# Substitutions in a minibinder against a Rhodobacterales peroxiredoxin

The target is a thioredoxin-dependent peroxiredoxin from Rhodobacterales: MPKDQPMTRLQAGDTAPNFTLPGHDGKTYHLSDFRGQRVVLFFYPADNTPTCTTENAEFATHAEAFAAAGVQLIGINRDSLAKHTKFAAKLALPFPLLTDEDGAVSGAYDVWQEKSTFGKTYMGILRTTFLIGTDGRLEMVWPVTRLAGHVDSVLTSCLSKN

The starting design is a helical minibinder of 85 residues: SSERFKRDLRRSLRIAERFLRLAARRSRGALRRYARDLLRRVRRFRRAVPRLTLAELEEEALPLGKEADDEVLGGSYYREFAREQ

Predicted structure:
Amino acid sequence: MPKDQPMTRLQAGDTAPNFTLPGHDGKTYHLSDFRGQRVVLFFYPADNTPTCTTENAEFATHAEAFAAAGVQLIGINRDSLAKHTKFAAKLALPFPLLTDEDGAVSGAYDVWQEKSTFGKTYMGILRTTFLIGTDGRLEMVWPVTRLAGHVDSVLTSCLSKN
Amino acid sequence: SSERFKRDLRRSLRIAERFLRLAARRSRGALRRYARDLLRRVRRFRRAVPRLTLAELEEEALPLGKEADDEVLGGSYYREFAREQ
């Protein structure tokens, strides 16, 4: 029998864990540098898979609307910078993809967890989106259970909190 | 033991098929096509379970299950299943 899939224990009001991670664009990203600006940080399992490709492309399609709302988009998983560079170029992403090589940041956000499926277990990233407020606290957490409509829901929340 | 594992696996696969069908209905475009393709692959695997060896089942179950979970089912598939039990 499959076991229940976990979800992050982080919730609105919690301090967003800080990080220092390299991005595919050659920059180093520190979450604390975004004080005064809202950040949408979305964790996804892997580059180049069909659902992760759709997710990133949909964020890219809405990137101007997020920017107009003053919101920085940031994608993150454990894939290498080389893999992120190719993926971002293929999709023409206008936002950075960060490499959490050792999984420490994914662990701090409580999205790197043991998962169970078809009688087997594996470690993996729970697809989860966080809205981080101007003060560095989580304003919203989306466990992404269906991708359809997800990016629109995130944008709507950002616009309603202007 | 082998019979029990196969029975439990087939039950788990039928549940996954139910949720993949639901995901396909609630999706559009490329995501819908992908959910339908994944549903077909899970169904084919379920139908093959009685005639596969345990080694063959282990080789196929994890990659397919990981893909289904990461791409479509997420955590909600198992939470919905647990709630309905």
């Amino acid at each position: 029998m499959p076991k229940d899939q976990p979800m992050t224990r982080l919730q609105a009001g919690d301090t967003a864990p800080n990080f220092t991670l390299p991005g595919h664009d050659g920059k180093t990203y520190h979450l604390s540098d975004f004080r005064g600006q809202r950040v949408v940080l979305f964790f996804y399992p892997a580059d180049n898979t069909p659902t992760c490709t759709t997710e990133n492309a949909e964020f890219a399609t809405h990137a101007e609307a997020f920017a107009a709302a003053g919101v920085q988009l940031i994608g993150i998983n454990r894939d290498s910078l080389a893999k992120h560079t190719k993926f971002a170029a293929k999709l023409a992403l206008p936002f950075p993809l960060l490499t959490d090589e050792d999984g420490a940041v994914s662990g701090a956000y409580d999205v790197w967890q043991e998962k169970s499926t078809f009688g087997k277990t594996y470690m993996g990233i729970l697809r989860t989106t966080f809205l981080i407020g101007t003060d560095g606290r989580l304003e919203m957490v989306w466990p992404v259970t269906r991708l359809a409509g997800h990016v629109d829901s995130v944008l709507t929340s950002c616009l309603s909190k202007n | 033991s082998s019979e029990r594992f196969k029975r439990d696996l087939r039950r788990s696969l039928r549940i996954a098929e139910r949720f993949l069908r639901l995901a396909a209905r609630r999706s559009r475009g490329a995501l819908r096509r992908y959910a339908r393709d994944l549903l077909r692959r899970v169904r084919r695997f379920r139908r093959a379970v009685p005639r596969l060896t345990l080694a063959e089942l282990e080789e196929e179950a994890l990659p397919l299950g990981k893909e289904a979970d990461d791409e479509v089912l997420g955590g909600s598939y198992y939470r919905e299943f647990a709630r309905e039990q």

The target site includes two strands, K115–T117 and K120–Y122, joined by a turn at F118 and G119. It also takes in P45, the loop and helix from T49 to T54, R127, the V144–L147 loop and the N-terminal tail.

All structures and outcomes here come from computation, and none reflects a measured affinity. Each candidate is compared with the parent sequence, meaning the best design up to that point.

## Y34F and E60F

Combining Y34F in helix 2 with E60F in helix 3 is predicted to be damaging. The binder loses a hydroxyl and trades a charge for an aromatic ring, but neither design can be placed reliably on the target, so contacts offer no explanation.

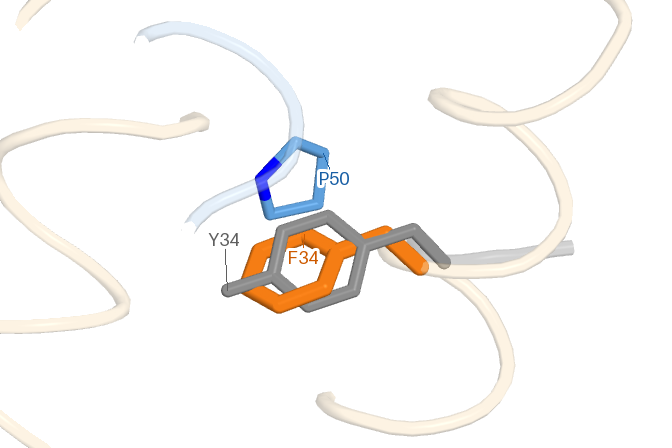
Y34F near target P50, with the old binder laid onto the new pose, the old side chain in gray, the new one in orange and the target in blue. Here and below, any dashes link polar atoms that lie close in one sampled model; the text follows the consensus of the predictions, so the two can differ.

## S12E and Y77P

With S12E in helix 1 and Y77P in a loop, the modelled interface improves greatly, and the binder now takes up a well-defined position. Its E12 lies against target F118 and hydrogen-bonds to that residue's backbone, while its P77 makes no consistent contact.

Glutamate's longer reach may help, as may a loop stiffened by proline, but the pair cannot be separated. Both enter the parent sequence.

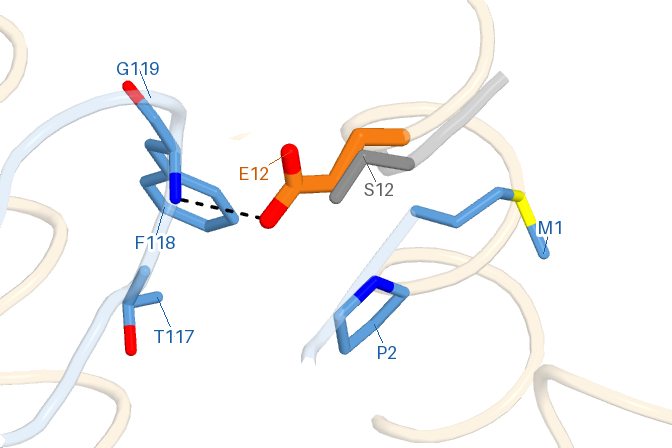
S12E with target M1, P2 and T117–G119.

## D70E and R79Q

D70E in helix 3 plus R79Q in helix 4 makes predicted binding much weaker. In the parent sequence, D70 touches target P45, forms a salt bridge with K115 and hydrogen-bonds through its backbone to R127. Binder R79 lies along the target's tail, from P2 to Q5.

The candidate has no dependable placement. Either lengthening the acid or removing the arginine could be responsible.

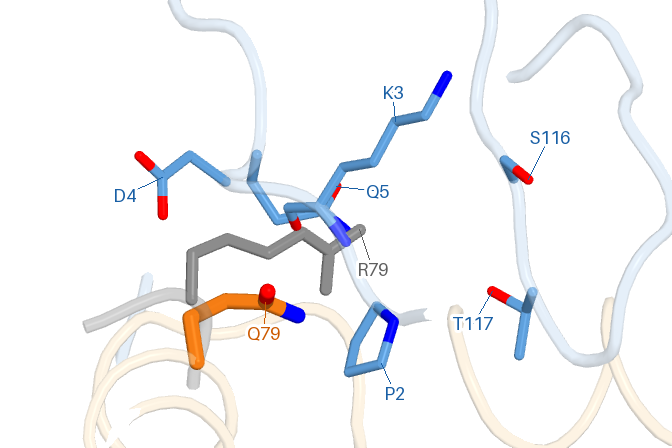
R79Q with target P2–Q5, S116 and T117.

## L62Q

L62Q in helix 3 is predicted to be severely damaging. The leucine rests against target K120 and Y122, and with glutamine the binder's position becomes uncertain. The lysine's hydrocarbon stem and the tyrosine ring probably suit a nonpolar partner better than an amide.

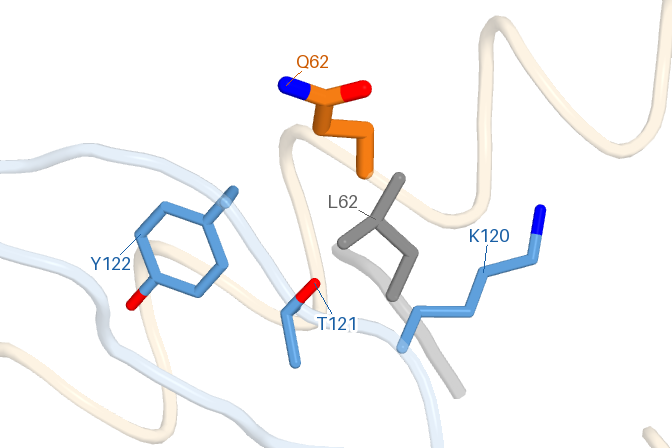
L62Q beside target K120, T121 and Y122.

## E12Q and A61E

When E12Q is paired with A61E in helix 3, the modelled interface deteriorates sharply. Beforehand, binder E12 bonds to the backbone of target F118, and binder A61 grazes target F118 and K120. Afterwards, no reliable arrangement emerges. Glutamate may fit poorly at 61, or the charge at 12 may matter.

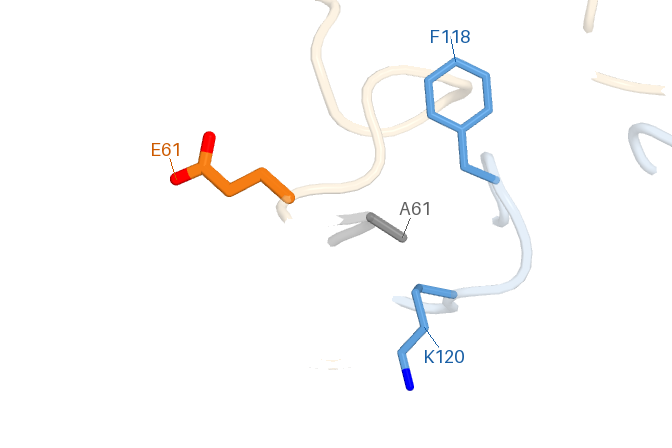
A61E near target F118 and K120, with the variant laid onto the earlier design's pose.

## G65A

Predicted binding is weaker with G65A in helix 3. The glycine only skims target T117, F118 and Y122. Alanine sits against the first two and makes a backbone hydrogen bond to the third, so lost contacts do not explain the result. Perhaps the methyl group disturbs the close approach of the helix.

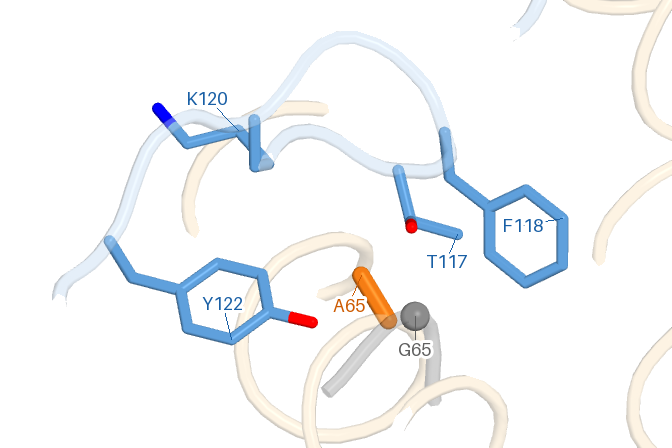
G65A among target T117, F118, K120 and Y122.

## L57A

L57A in helix 3 is predicted to be highly advantageous, and it joins the parent sequence. Neither side chain contacts the target consistently, but binder F5 now meets target G119. The benefit is probably indirect, with the smaller residue perhaps letting the binder's helices settle differently.

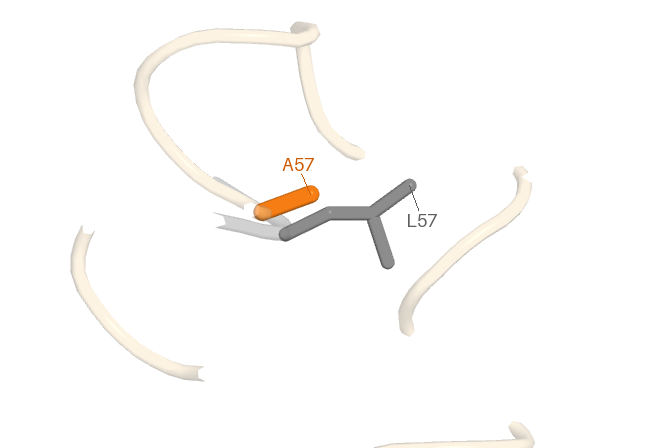
L57A, with no target residue close enough to be drawn.

## F5H

The modelled interface deteriorates with F5H in helix 1. Phenylalanine covers target G119, whereas histidine finds no steady partner, and the salt bridge from binder E58 to target K120 also disappears. Glycine leaves its backbone exposed, and the larger, less polar ring may lie against it more readily.

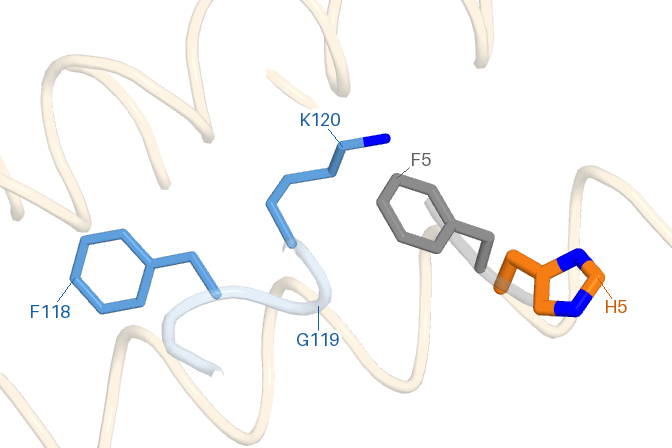
F5H beside target F118, G119 and K120.

## I15Y

I15Y in helix 1 is predicted to be tolerated, with essentially no change. Isoleucine has no stable target contact, while tyrosine reaches target P2. However, binder R79 and R83 lose interactions with the same tail, including a salt bridge from R83 to target D4. Gains and losses may cancel, and the parent sequence keeps I15.

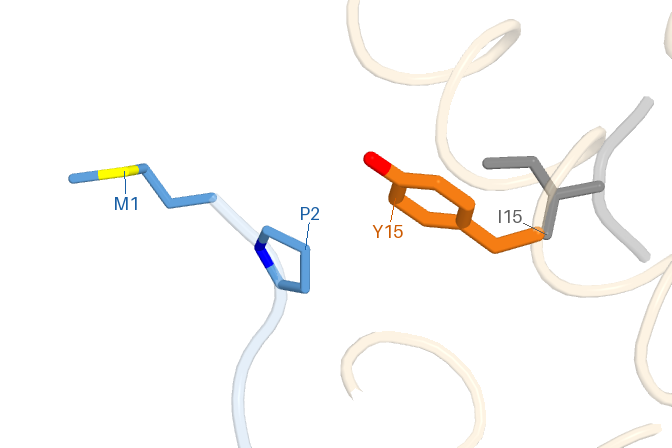
I15Y near target M1 and P2.

## E71D

E71D in helix 3 gives weaker predicted binding. The glutamate hydrogen-bonds to target T49 and T51 at the start of a helix, where hydroxyls and backbone amides generally welcome an acid.

Aspartate adds contacts with target P50 and the C52 backbone, but loses the bond to the T51 side chain. Its shorter reach may give poorer geometry despite the new neighbours.

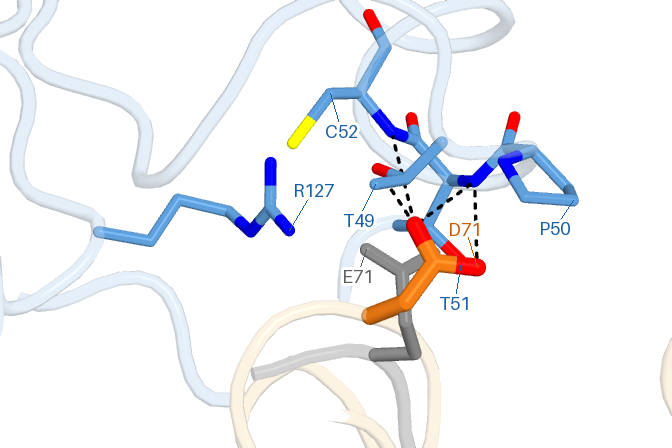
E71D with target T49–C52 and R127.

## A61R and G74D

Together, A61R and G74D in helix 3 are predicted to be very damaging. Both original residues are small and only brush the target. Binder R61 bonds to the backbone of target F118 and G119 but brings its positive charge close to K120. Binder D74 forms a salt bridge with target K115.

Meanwhile, binder F5 loses target G119. Repulsion or crowding may outweigh the new bonds, though neither substitution can be blamed alone.

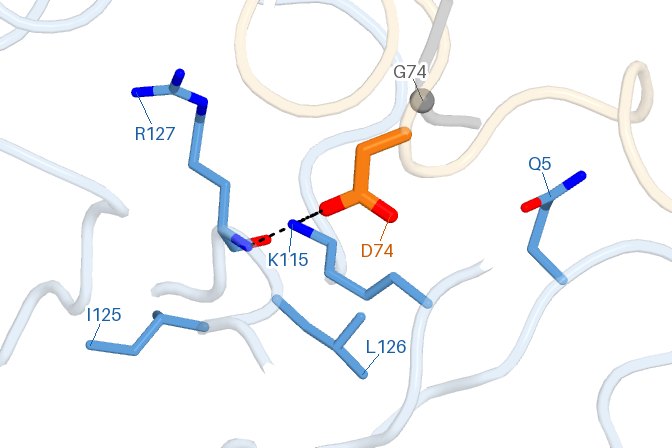
G74D with target Q5, K115 and I125–R127.

## D69G

With D69G in helix 3, the modelled interface deteriorates. Aspartate forms a salt bridge with target K115 and a hydrogen bond to T117, while glycine makes only faint contact with T117 and Y122. Losing those polar bonds is the likely cost, and glycine may also loosen the helix.

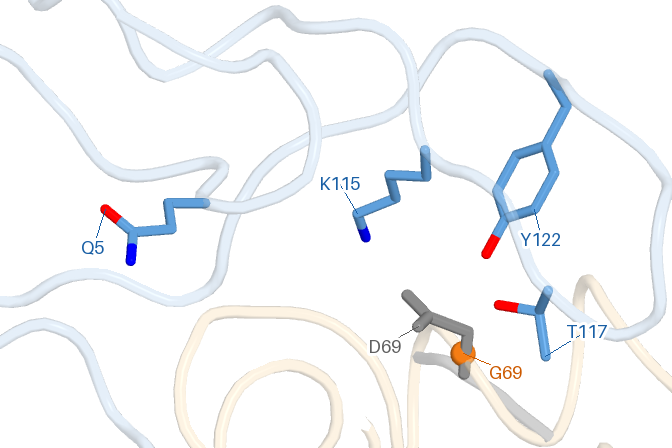
D69G near target K115, T117 and Y122.

## G75T

Predicted binding is stronger with G75T, at the end of helix 3, and the substitution is carried forward. Glycine scarcely reaches target Q5 and T145. Threonine leans on target R127 and forms a backbone-to-backbone hydrogen bond with L147, while binder S76 pairs similarly with target T145. The branched side chain may favor a backbone shape that matches this target loop.

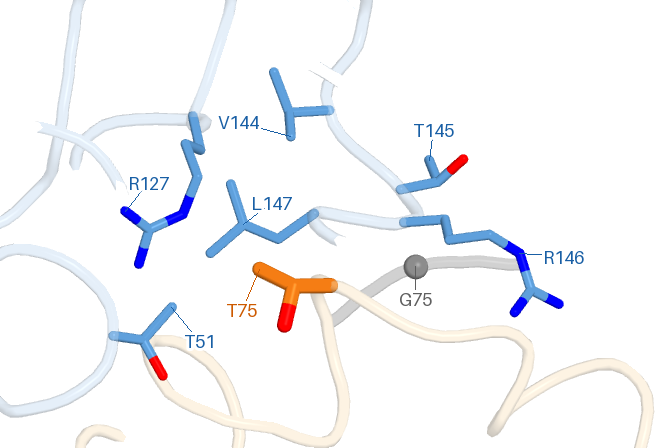
G75T with target T51, R127 and V144–L147, the old binder laid onto the new pose.

## G74A and T75Q

The candidate carrying G74A and T75Q has far weaker predicted binding. Binder A74 makes only glancing contact with target Q5. Binder Q75 bonds to the backbone of target R146 but gives up threonine's contacts with R127 and L147. That exchange could explain the drop, as could the loss of glycine's flexibility at 74.

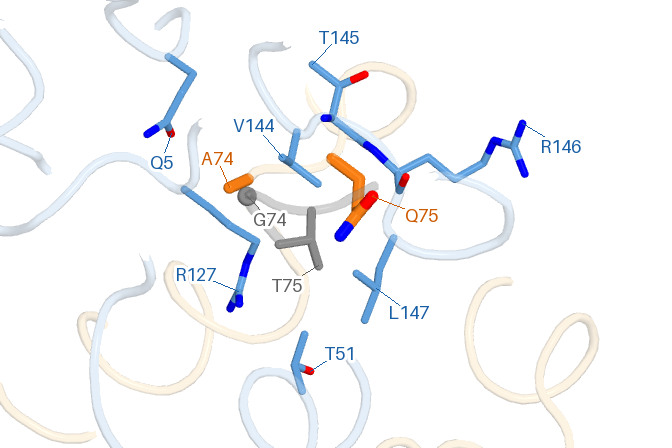
T75Q and G74A with target Q5, R127 and V144–L147.

## A16L

A16L in helix 1 is predicted to be strongly damaging. Alanine fits against target F118, whereas leucine hardly engages it. Binder V42 also loses its contact with F118, binder E12 loses its hydrogen bond there, and binder F5 leaves target G119. The extra bulk probably crowds the space that the target's ring occupies.

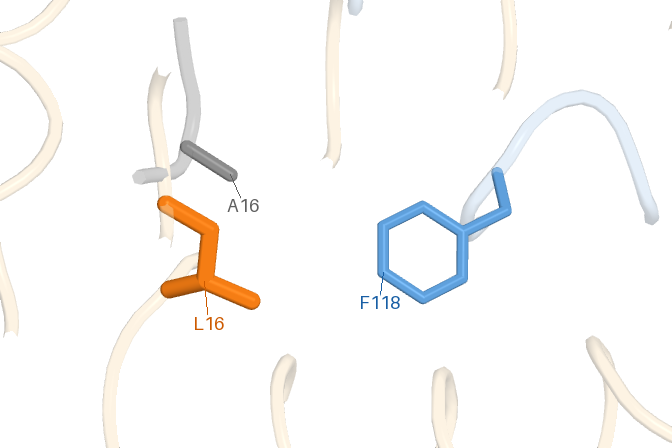
A16L beside target F118.

## What the predictions favor

The best design carries S12E, L57A, G75T and Y77P, and its confidently modelled interface is far better than the start's: SSERFKRDLRRELRIAERFLRLAARRSRGALRRYARDLLRRVRRFRRAVPRLTLAEAEEEALPLGKEADDEVLGTSPYREFAREQ

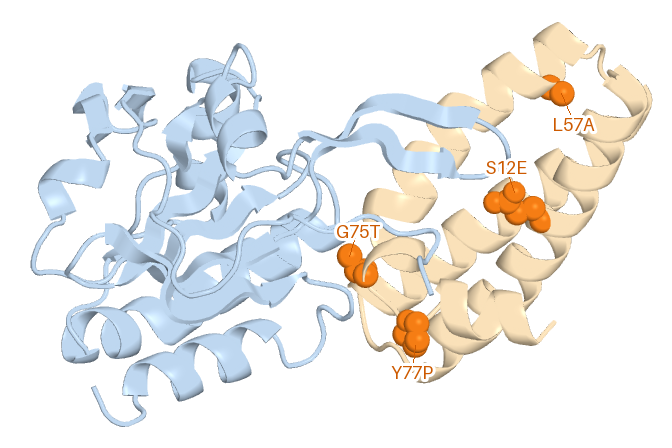
The final complex, with the target in pale blue, the binder in pale orange and side chains that differ from the start as orange spheres.

The predictions favor a largely nonpolar pocket around target F118, lined by binder L9, L13, A16, V42, L64, A68 and L73, with E12 bonding to the target backbone. Beside it, they favor phenylalanine at binder position 5 against target G119, and leucine at 62 against target K120 and Y122.

Acids supply the polar anchors: binder D69 and D70 pair with target K115, binder E58 with target K120, and binder E71 with target T49 and T51. Threonine at binder position 75 supports backbone pairing with the target's T145–L147 loop. Away from direct contact, alanine is preferred to leucine at binder position 57.

The models argue against enlarging binder A16 or G65, making F5 or L62 more polar, shortening E71 or removing the D69 side chain. Keeping binder positions 61 and 74 small also looks prudent, though that evidence comes only from paired substitutions. Added contacts alone are a poor guide, since several candidates gain them and still have weaker predicted binding.